The target is a group-specific protein from the Bacillus cereus group, possibly a single domain of it.

Target sequence: MERNVNLAGVLYKLIADYEAIYGEMIFKFRKDNDEFIYTDIDPRLLKLIGLKREQFVNRTPQEIFSRKETADKLFTIYKEAWGGGKVLYCIIDPLKNVYLISLQEKVKNDEVEEVHGHCIIITAEDNVLDMTEKIISFDYSDFSIELLCYLLLDAACE

Starting minibinder: METLEEVLSEYLTPEQVDKVISILADGQGDFEVDEDEVKVYLIFESKEDAIIYLSILIKYLKKRKQ

Folding the sequences together gives this model.
């Protein structure tokens, strides 16, 4: 079987297709000592998470996310991206909206100065289905659902 | 509307379905994949969350077949 499913490639494509339709939604953070501090956020993301800008900017994940386990995982994820790693992640809010994020480091003078998170949202309502159907134009002519599931199983187990 | 298990059963054996569900539903934490220097984290707080992730991906891929 020469066809391979690449989960990262699928997710990057999903983000790109959402952004082509709806435009970029970005948040930003920097490292300050041993913490990560949010520095900017798209107003549409603020509206979705139900915060005012001053409740988000200059805050840490630990101050924003009520569950410590979630904040600790975000710290690990942001540390990976800050270290130059390429990172994609998903998180689900209490309303079961799915946020898919691609982290991109921004380098100045050979040092990471900031990280940008390109975010898309998939809601649990009928509007999510409409957005998902618009994305179905992904070219997966070489992939199948069975192969995607095998890739997920293979990557997780070994 | 079908469950995720019913959808997956069209393509996978019962053993394979159970394995996919089990991996996604091992609950809170992360599911990390290291592909071509990219790490993918799926953060779950419940089994329902994990199933939601897979359901979205499969629904997306099924629509492509039409």
């Amino acid at each position: 079987m020469e066809r391979n499913v690449n989960l990262a490639g699928v997710l990057y494509k999903l983000i790109a297709d959402y952004e082509a339709i709806y435009g970029e939604m970005i948040f930003k953070f920097r490292k300050d000592n041993d913490e990560f501090i949010y520095t900017d956020i798209d107003p549409r993301l603020l509206k979705l998470i139900g915060l005012k800008r001053e409740q988000f900017v200059n805050r840490t994940p630990q101050e924003i996310f009520s569950r410590k386990e979630t904040a600790d995982k975000l710290f690990t994820i942001y540390k990976e991206a800050w270290g130059g790693g390429k990172v994609l992640y998903c998180i689900i809010d209490p309303l079961k909206n799915v946020y898919l994020i691609s982290l991109q480091e921004k380098v100045k003078n050979d040092e990471v100065e900031e990280v940008h998170g390109h975010c898309i949202i998939i809601t649990a309502e009928d509007n999510v289905l409409d957005m998902t159907e618009k994305i179905i134009s992904f070219d997966y002519s070489d992939f199948s659902i069975e192969l995607l599931c095998y890739l997920l199983l293979d990557a997780a187990c070994e | 509307m079908e469950t995720l298990e019913e959808v997956l059963s069209e393509y996978l054996t019962p053993e394979q379905v159970d394995k996919v569900i089990s991996i996604l539903a091992d609950g809170q934490g992360d599911f990390e994949v290291d592909e071509d220097e990219v790490k993918v984290y799926l953060i779950f707080e419940s089994k329902e969350d994990a199933i939601i992730y897979l359901s979205i991906l499969i629904k997306y891929l099924k629509k492509r077949k039409q």

All structures and outcomes here were computed, not measured, with each design judged by its predicted interface.

## Mutant 1: S55A

Binder residue S55, in helix 3, had no consistent contact with the target. Replacing it with alanine was predicted to be harmless. The binder settled differently, with A55 just grazing target V128, M131, T132 and L152. The lost hydroxyl apparently had little to do, and the starting design remained the running best.

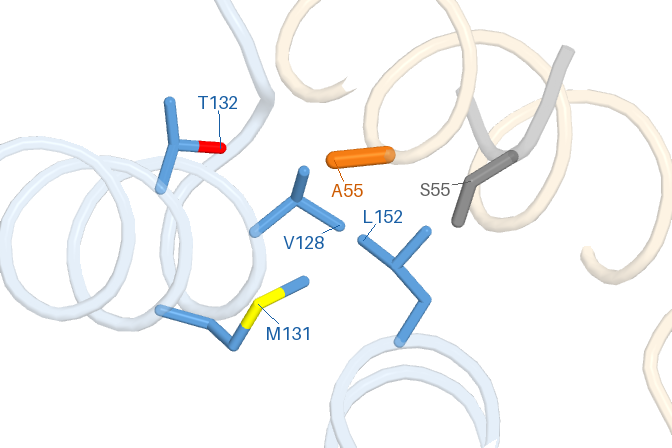
S55A near target V128, M131, T132 and L152, with the old binder laid onto the new pose; old side chains are gray, new ones orange and target residues blue. Dashes in these pictures mark polar contacts in a single prediction; the text goes by what most predictions agree on, which may be fewer bonds.

## Mutant 2: K63L

K63, further along the binder's helix 3, also lacked a regular partner. The leucine mutant scored level with the running best and was not kept. Although the binder moved, L63 found no lasting contact either, so the added hydrophobicity probably had nothing to act on.

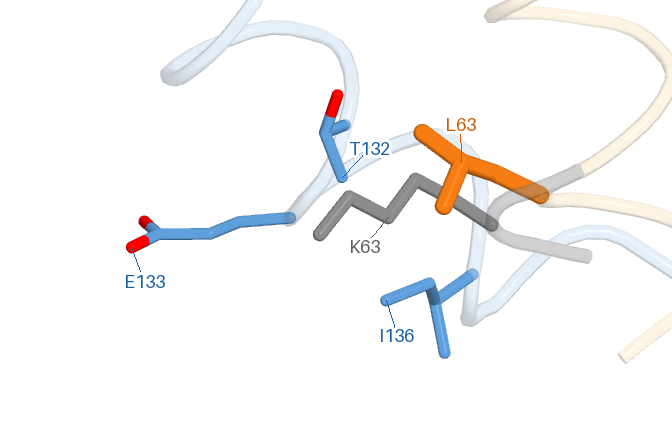
K63L with target T132, E133 and I136.

## Mutant 3: L61M

The binder's L61, on the same helix, did not reliably reach the target. With methionine there, predicted affinity was essentially unchanged. The flexible M61 did reach target L7 in an altered pose, but a new contact alone was evidently not enough, and the replacement was dropped.

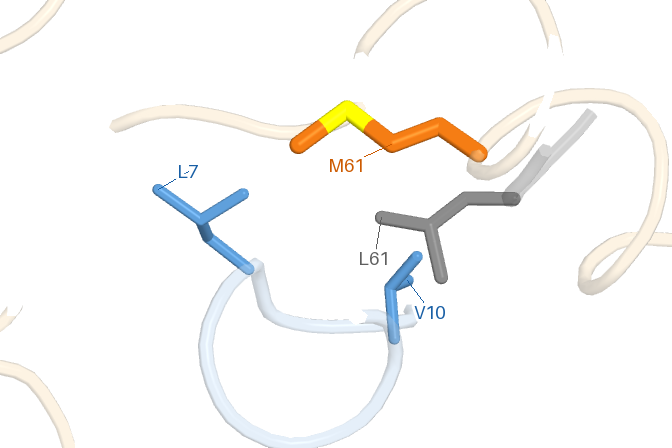
L61M with target L7 and V10, the old binder laid onto the new pose.

## Mutant 4: V20F/V38W

V20 in the binder's helix 2 brushed target C149 and L153, while V38, just before its strand, lay against target A8, Y12, K86 and L88. The pair came out about even in the prediction and was set aside. W38 kept the valine's partners and added target V87, whereas F20 had no dependable contact. Both replacements may have been neutral, or their effects may have cancelled.

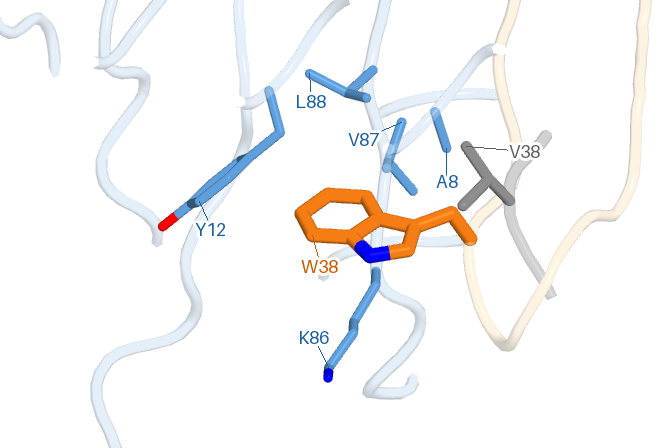
V38W with target A8, Y12, K86, V87 and L88.

## Mutant 5: F31S/V38W

Here V38W was paired with a replacement of binder F31, a loop residue resting on target L152. This mutant scored above the starting design and became the running best.

W38 again added target V87 to the valine's partners, and S31 lightly touched target N6 and G9. The binder repositioned, bringing its I21 and L24 against target V5 and letting its Q28 hydrogen-bond to the backbone of target N4. Binder E35 and D36 gave up hydrogen bonds nearby. The broad indole may have covered its patch better while the small serine let the loop approach the target's N-terminus, but neither replacement can be credited alone.

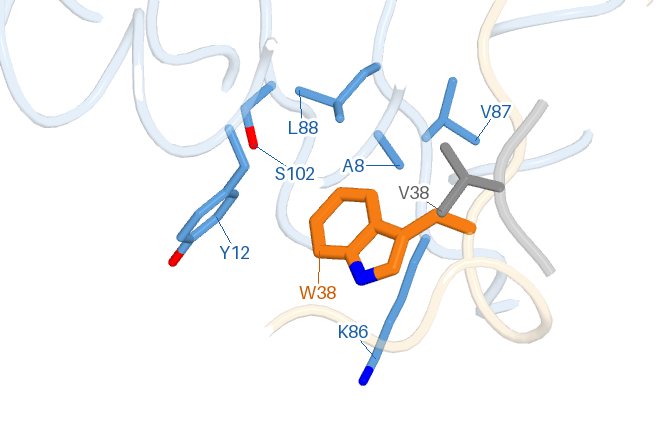
V38W with target A8, Y12, K86, V87, L88 and S102.

## Mutant 6: I23F

I23, in the binder's helix 2, leaned on target A156. Phenylalanine made no real difference to predicted affinity and was not carried forward. F23 met the same alanine, suggesting that the larger ring found no extra surface to use.

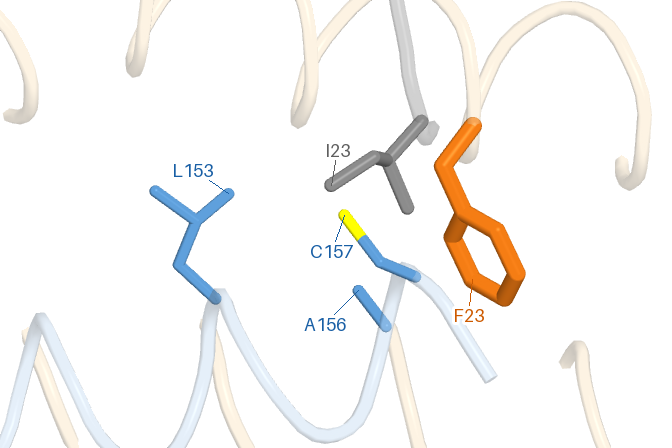
I23F with target L153, A156 and C157.

## Mutant 7: K47R/I52Q

Both positions lay in the binder's helix 3, where K47 touched target I145 and I52 sat against target I92 and K96. The mutant scored far below the running best. No reliable bound arrangement emerged, so its contacts could not be read. Since arginine preserves lysine's charge, the polar glutamine beside hydrophobic I92 is the likelier cause, though it was not tested alone.

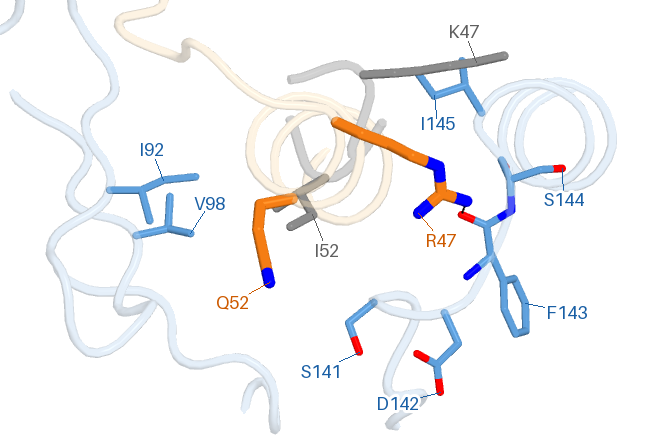
K47R/I52Q with target I92, V98 and S141 through I145.

## Mutant 8: L12M/I23M

Binder L12, in the loop after helix 1, contacted target C149, and binder I23 contacted target A156. Two methionines were predicted to be harmless, leaving the running best in place. Neither held on to a target partner, which suggests that these contacts with the target's C-terminal region contributed little at this stage.

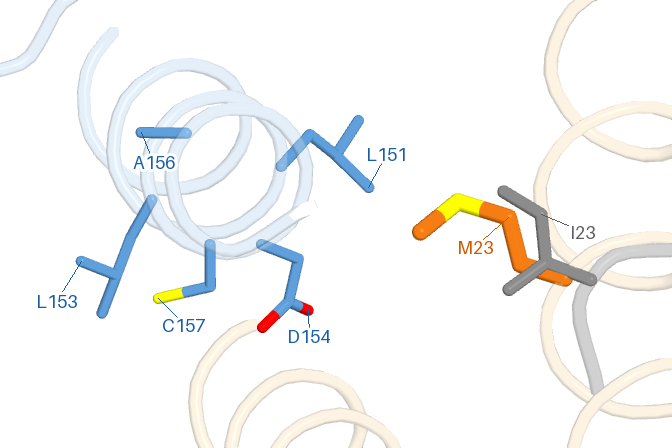
I23M with target L151, L153, D154, A156 and C157.

## Mutant 9: I52D/K59L

This mutant replaced binder I52, which lay against target I92 and K96, and binder K59, which skimmed target N127 and V128. Predicted affinity fell sharply, and again the binder could not be placed with confidence. Aspartate might have paired with K96, but a charge is costly to bury against I92. Two polar replacements had now accompanied large losses, hinting that position 52 needs a hydrophobic side chain, although K59L may share the blame.

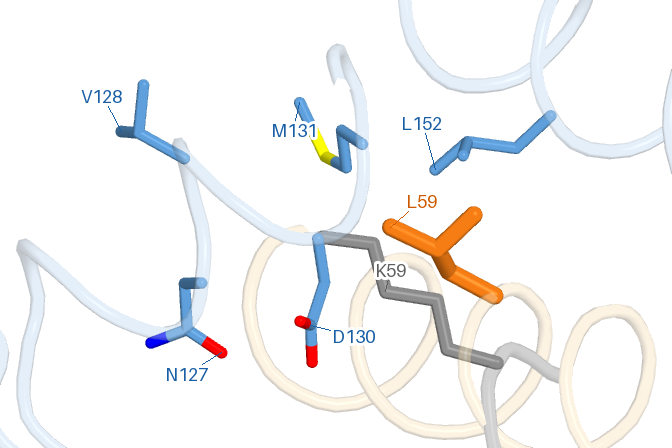
K59L with target N127, V128, D130, M131 and L152, the mutant laid onto the earlier design's pose.

## Mutant 10: S31I/W38V

In the running best, binder S31 grazed target N6 and G9, and W38 covered target A8, Y12 and K86 through L88. With isoleucine at 31 and valine back at 38, the design came out behind in the prediction.

V38 lost target V87, and I31 had no persistent partner. The contacts that binder I21, L24 and Q28 had gained with target N4 and V5 in mutant 5 also disappeared. This supports S31 and W38 as a pair, still without separating them.

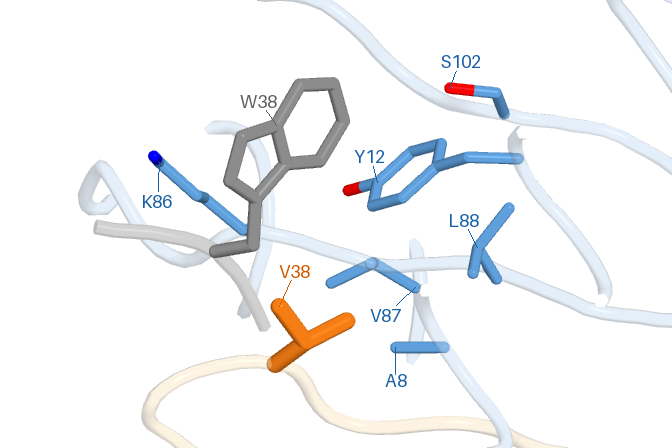
W38V with target A8, Y12, K86, V87, L88 and S102.

## Mutant 11: R64D

R64, near the binder's C-terminus, made glancing contact with target K13 and D17. The aspartate mutant was expected to be a much weaker binder.

D64 did form a salt bridge with K13, but the binder moved, and its L24 and Q28 lost their hold on target N4 and V5. Repulsion from D17 may have contributed. An attractive charge pair has to be weighed against its other neighbours and whatever it displaces.

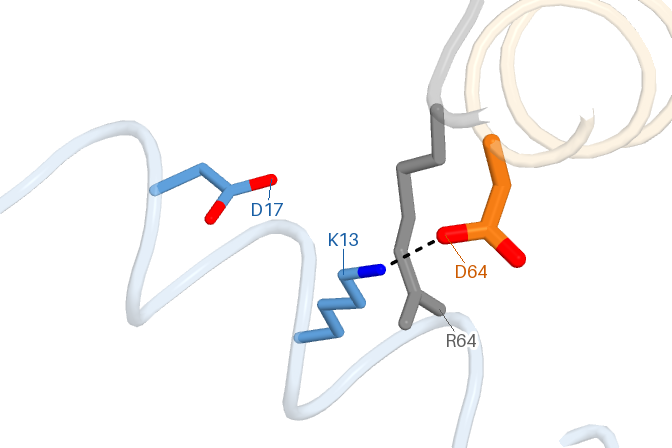
R64D with target K13 and D17.

## Mutant 12: D49G/I56V

In the binder's helix 3, D49 lay against target I92 and formed a salt bridge with target K96, while I56 touched target V98, I122 and N127. Together, the replacements were predicted to be very harmful and were discarded.

G49 lost the salt bridge and scarcely reached I92, and binder I52 lost K96 as well. V56 kept V98 and I122, exchanging N127 for target A124. Glycine seems the likelier cause, since it removes a charge pair and tends to destabilize helices, but this mutant alone could not settle that.

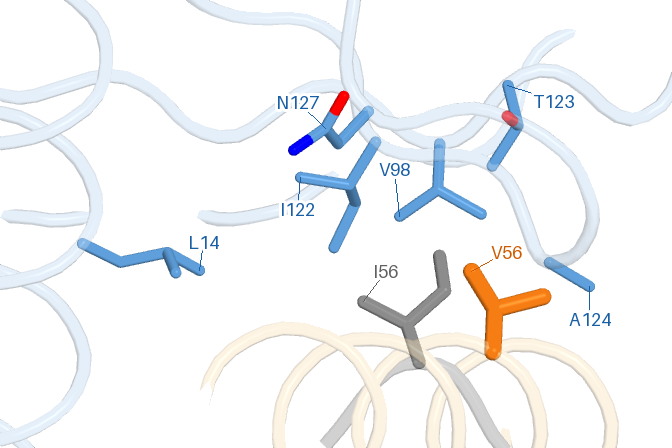
I56V with target L14, V98, I122, T123, A124 and N127.

## Mutant 13: Q28N

The binder's loop residue Q28 hydrogen-bonded to the backbone of target N4 and N6 and touched target V5. Shortening it to asparagine sent the design far below the running best in the prediction.

N28 kept none of these contacts, and binder Y60 also let go of target K13. Asparagine carries the same amide on a side chain one methylene shorter, so the likely problem was reach.

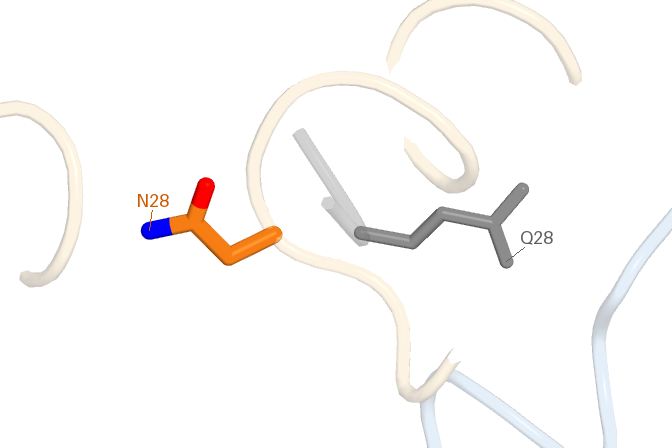
Q28N with the old binder laid onto the new pose and no target residue close enough to be drawn.

## Mutant 14: I56L

Binder I56, which touched target V98, I122 and N127, was replaced by its isomer leucine. Predicted affinity rose, and this mutant became the running best.

L56 had the same partners, but the binder sat differently. Its F44 gained target I92, and its Y53 reached target L11 while losing I92 and a hydrogen bond to the backbone of C90. Leucine's shape may have let helix 3 settle better, though its own contacts do not explain the gain.

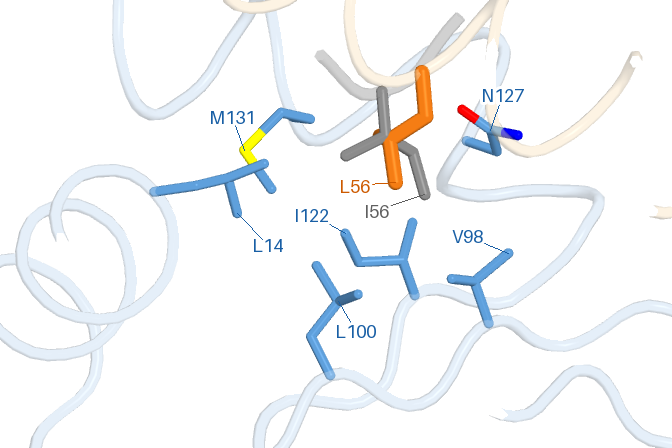
I56L with target L14, V98, L100, I122, N127 and M131.

## Mutant 15: K47I

In the new running best, binder K47 had no regular target partner. Isoleucine there was predicted to be harmful and was not kept. I47 found no partner either, so direct contacts offer no explanation. It may have been unfavorable to leave a hydrophobic group exposed, or to remove a positive charge near the target's acidic C-terminus.

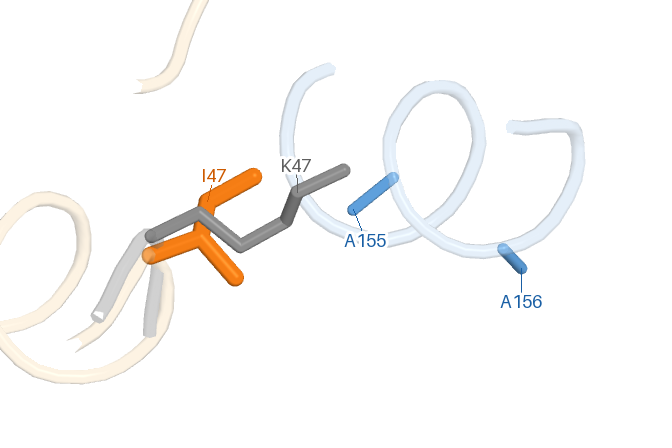
K47I with target A155 and A156.

## Mutant 16: L56V

Binder L56 rested against target V98, I122 and N127. With the smaller valine, the design came out ahead in the prediction and became the running best.

V56 kept V98 and I122 but released N127. Binder helix 2 gained contacts, with Q16 meeting target L151 and I23 meeting target S144 and L147. A compact side chain may have left room for that fit. Valine had now overtaken leucine, which had overtaken isoleucine, pointing to D49G as the probable problem in mutant 12.

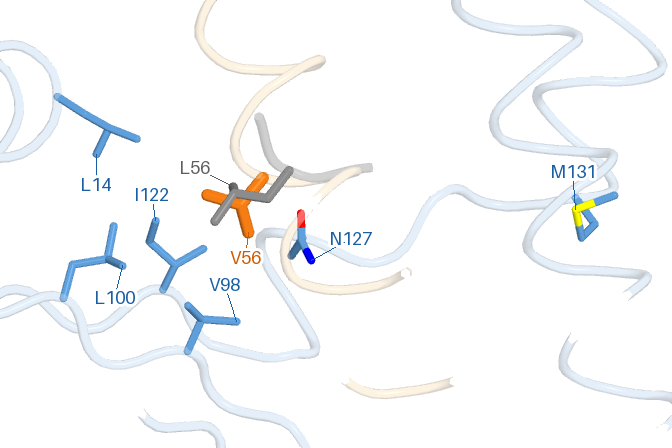
L56V with target L14, V98, L100, I122, N127 and M131.

## What the predictions favor

The best design overall was mutant 16, carrying F31S/V38W/I56V relative to the start. It had a confidently modelled interface and was expected to be a much stronger binder than the starting design.

Final sequence: METLEEVLSEYLTPEQVDKVISILADGQGDSEVDEDEWKVYLIFESKEDAIIYLSVLIKYLKKRKQ

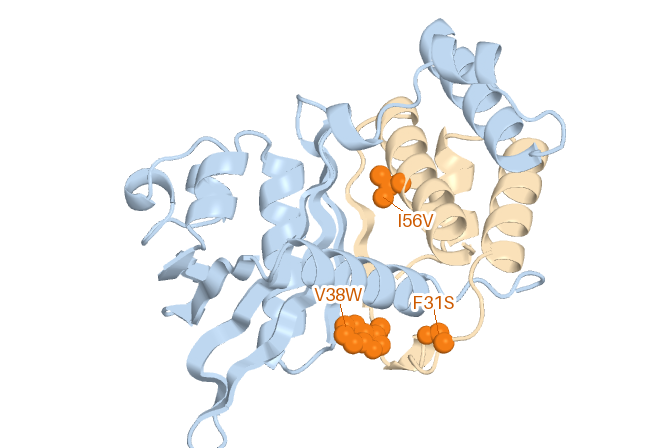
The final complex, with the target pale blue, the binder pale orange and side chains that differ from the start as orange spheres.

In both the starting and final models, binder K39, Y41 and I43 paired through their backbones with the target strand at K86, L88 and C90, although no mutant probed them. Beside that strand, the predictions favor a large aromatic at binder position 38 together with a small serine at 31. Position 28 needs glutamine's reach to hydrogen-bond with the backbone of target N4 and N6.

Along binder helix 3, they favor a compact hydrophobic residue at 56 against target V98 and I122, with valine the best of those tried. Paired replacements suggest keeping an acid at 49 for target K96 and a hydrophobic residue at 52. Lysine is preferred over isoleucine at 47, and in the final model it formed salt bridges with target D154 and E158.

The predictions argue against shortening Q28, putting an acid at 64 and, less certainly, using glycine at 49 or a polar residue at 52. Swapping in different nonpolar side chains at binder positions 12, 23, 55, 61 and 63 brought no predicted gain in the designs where it was tried.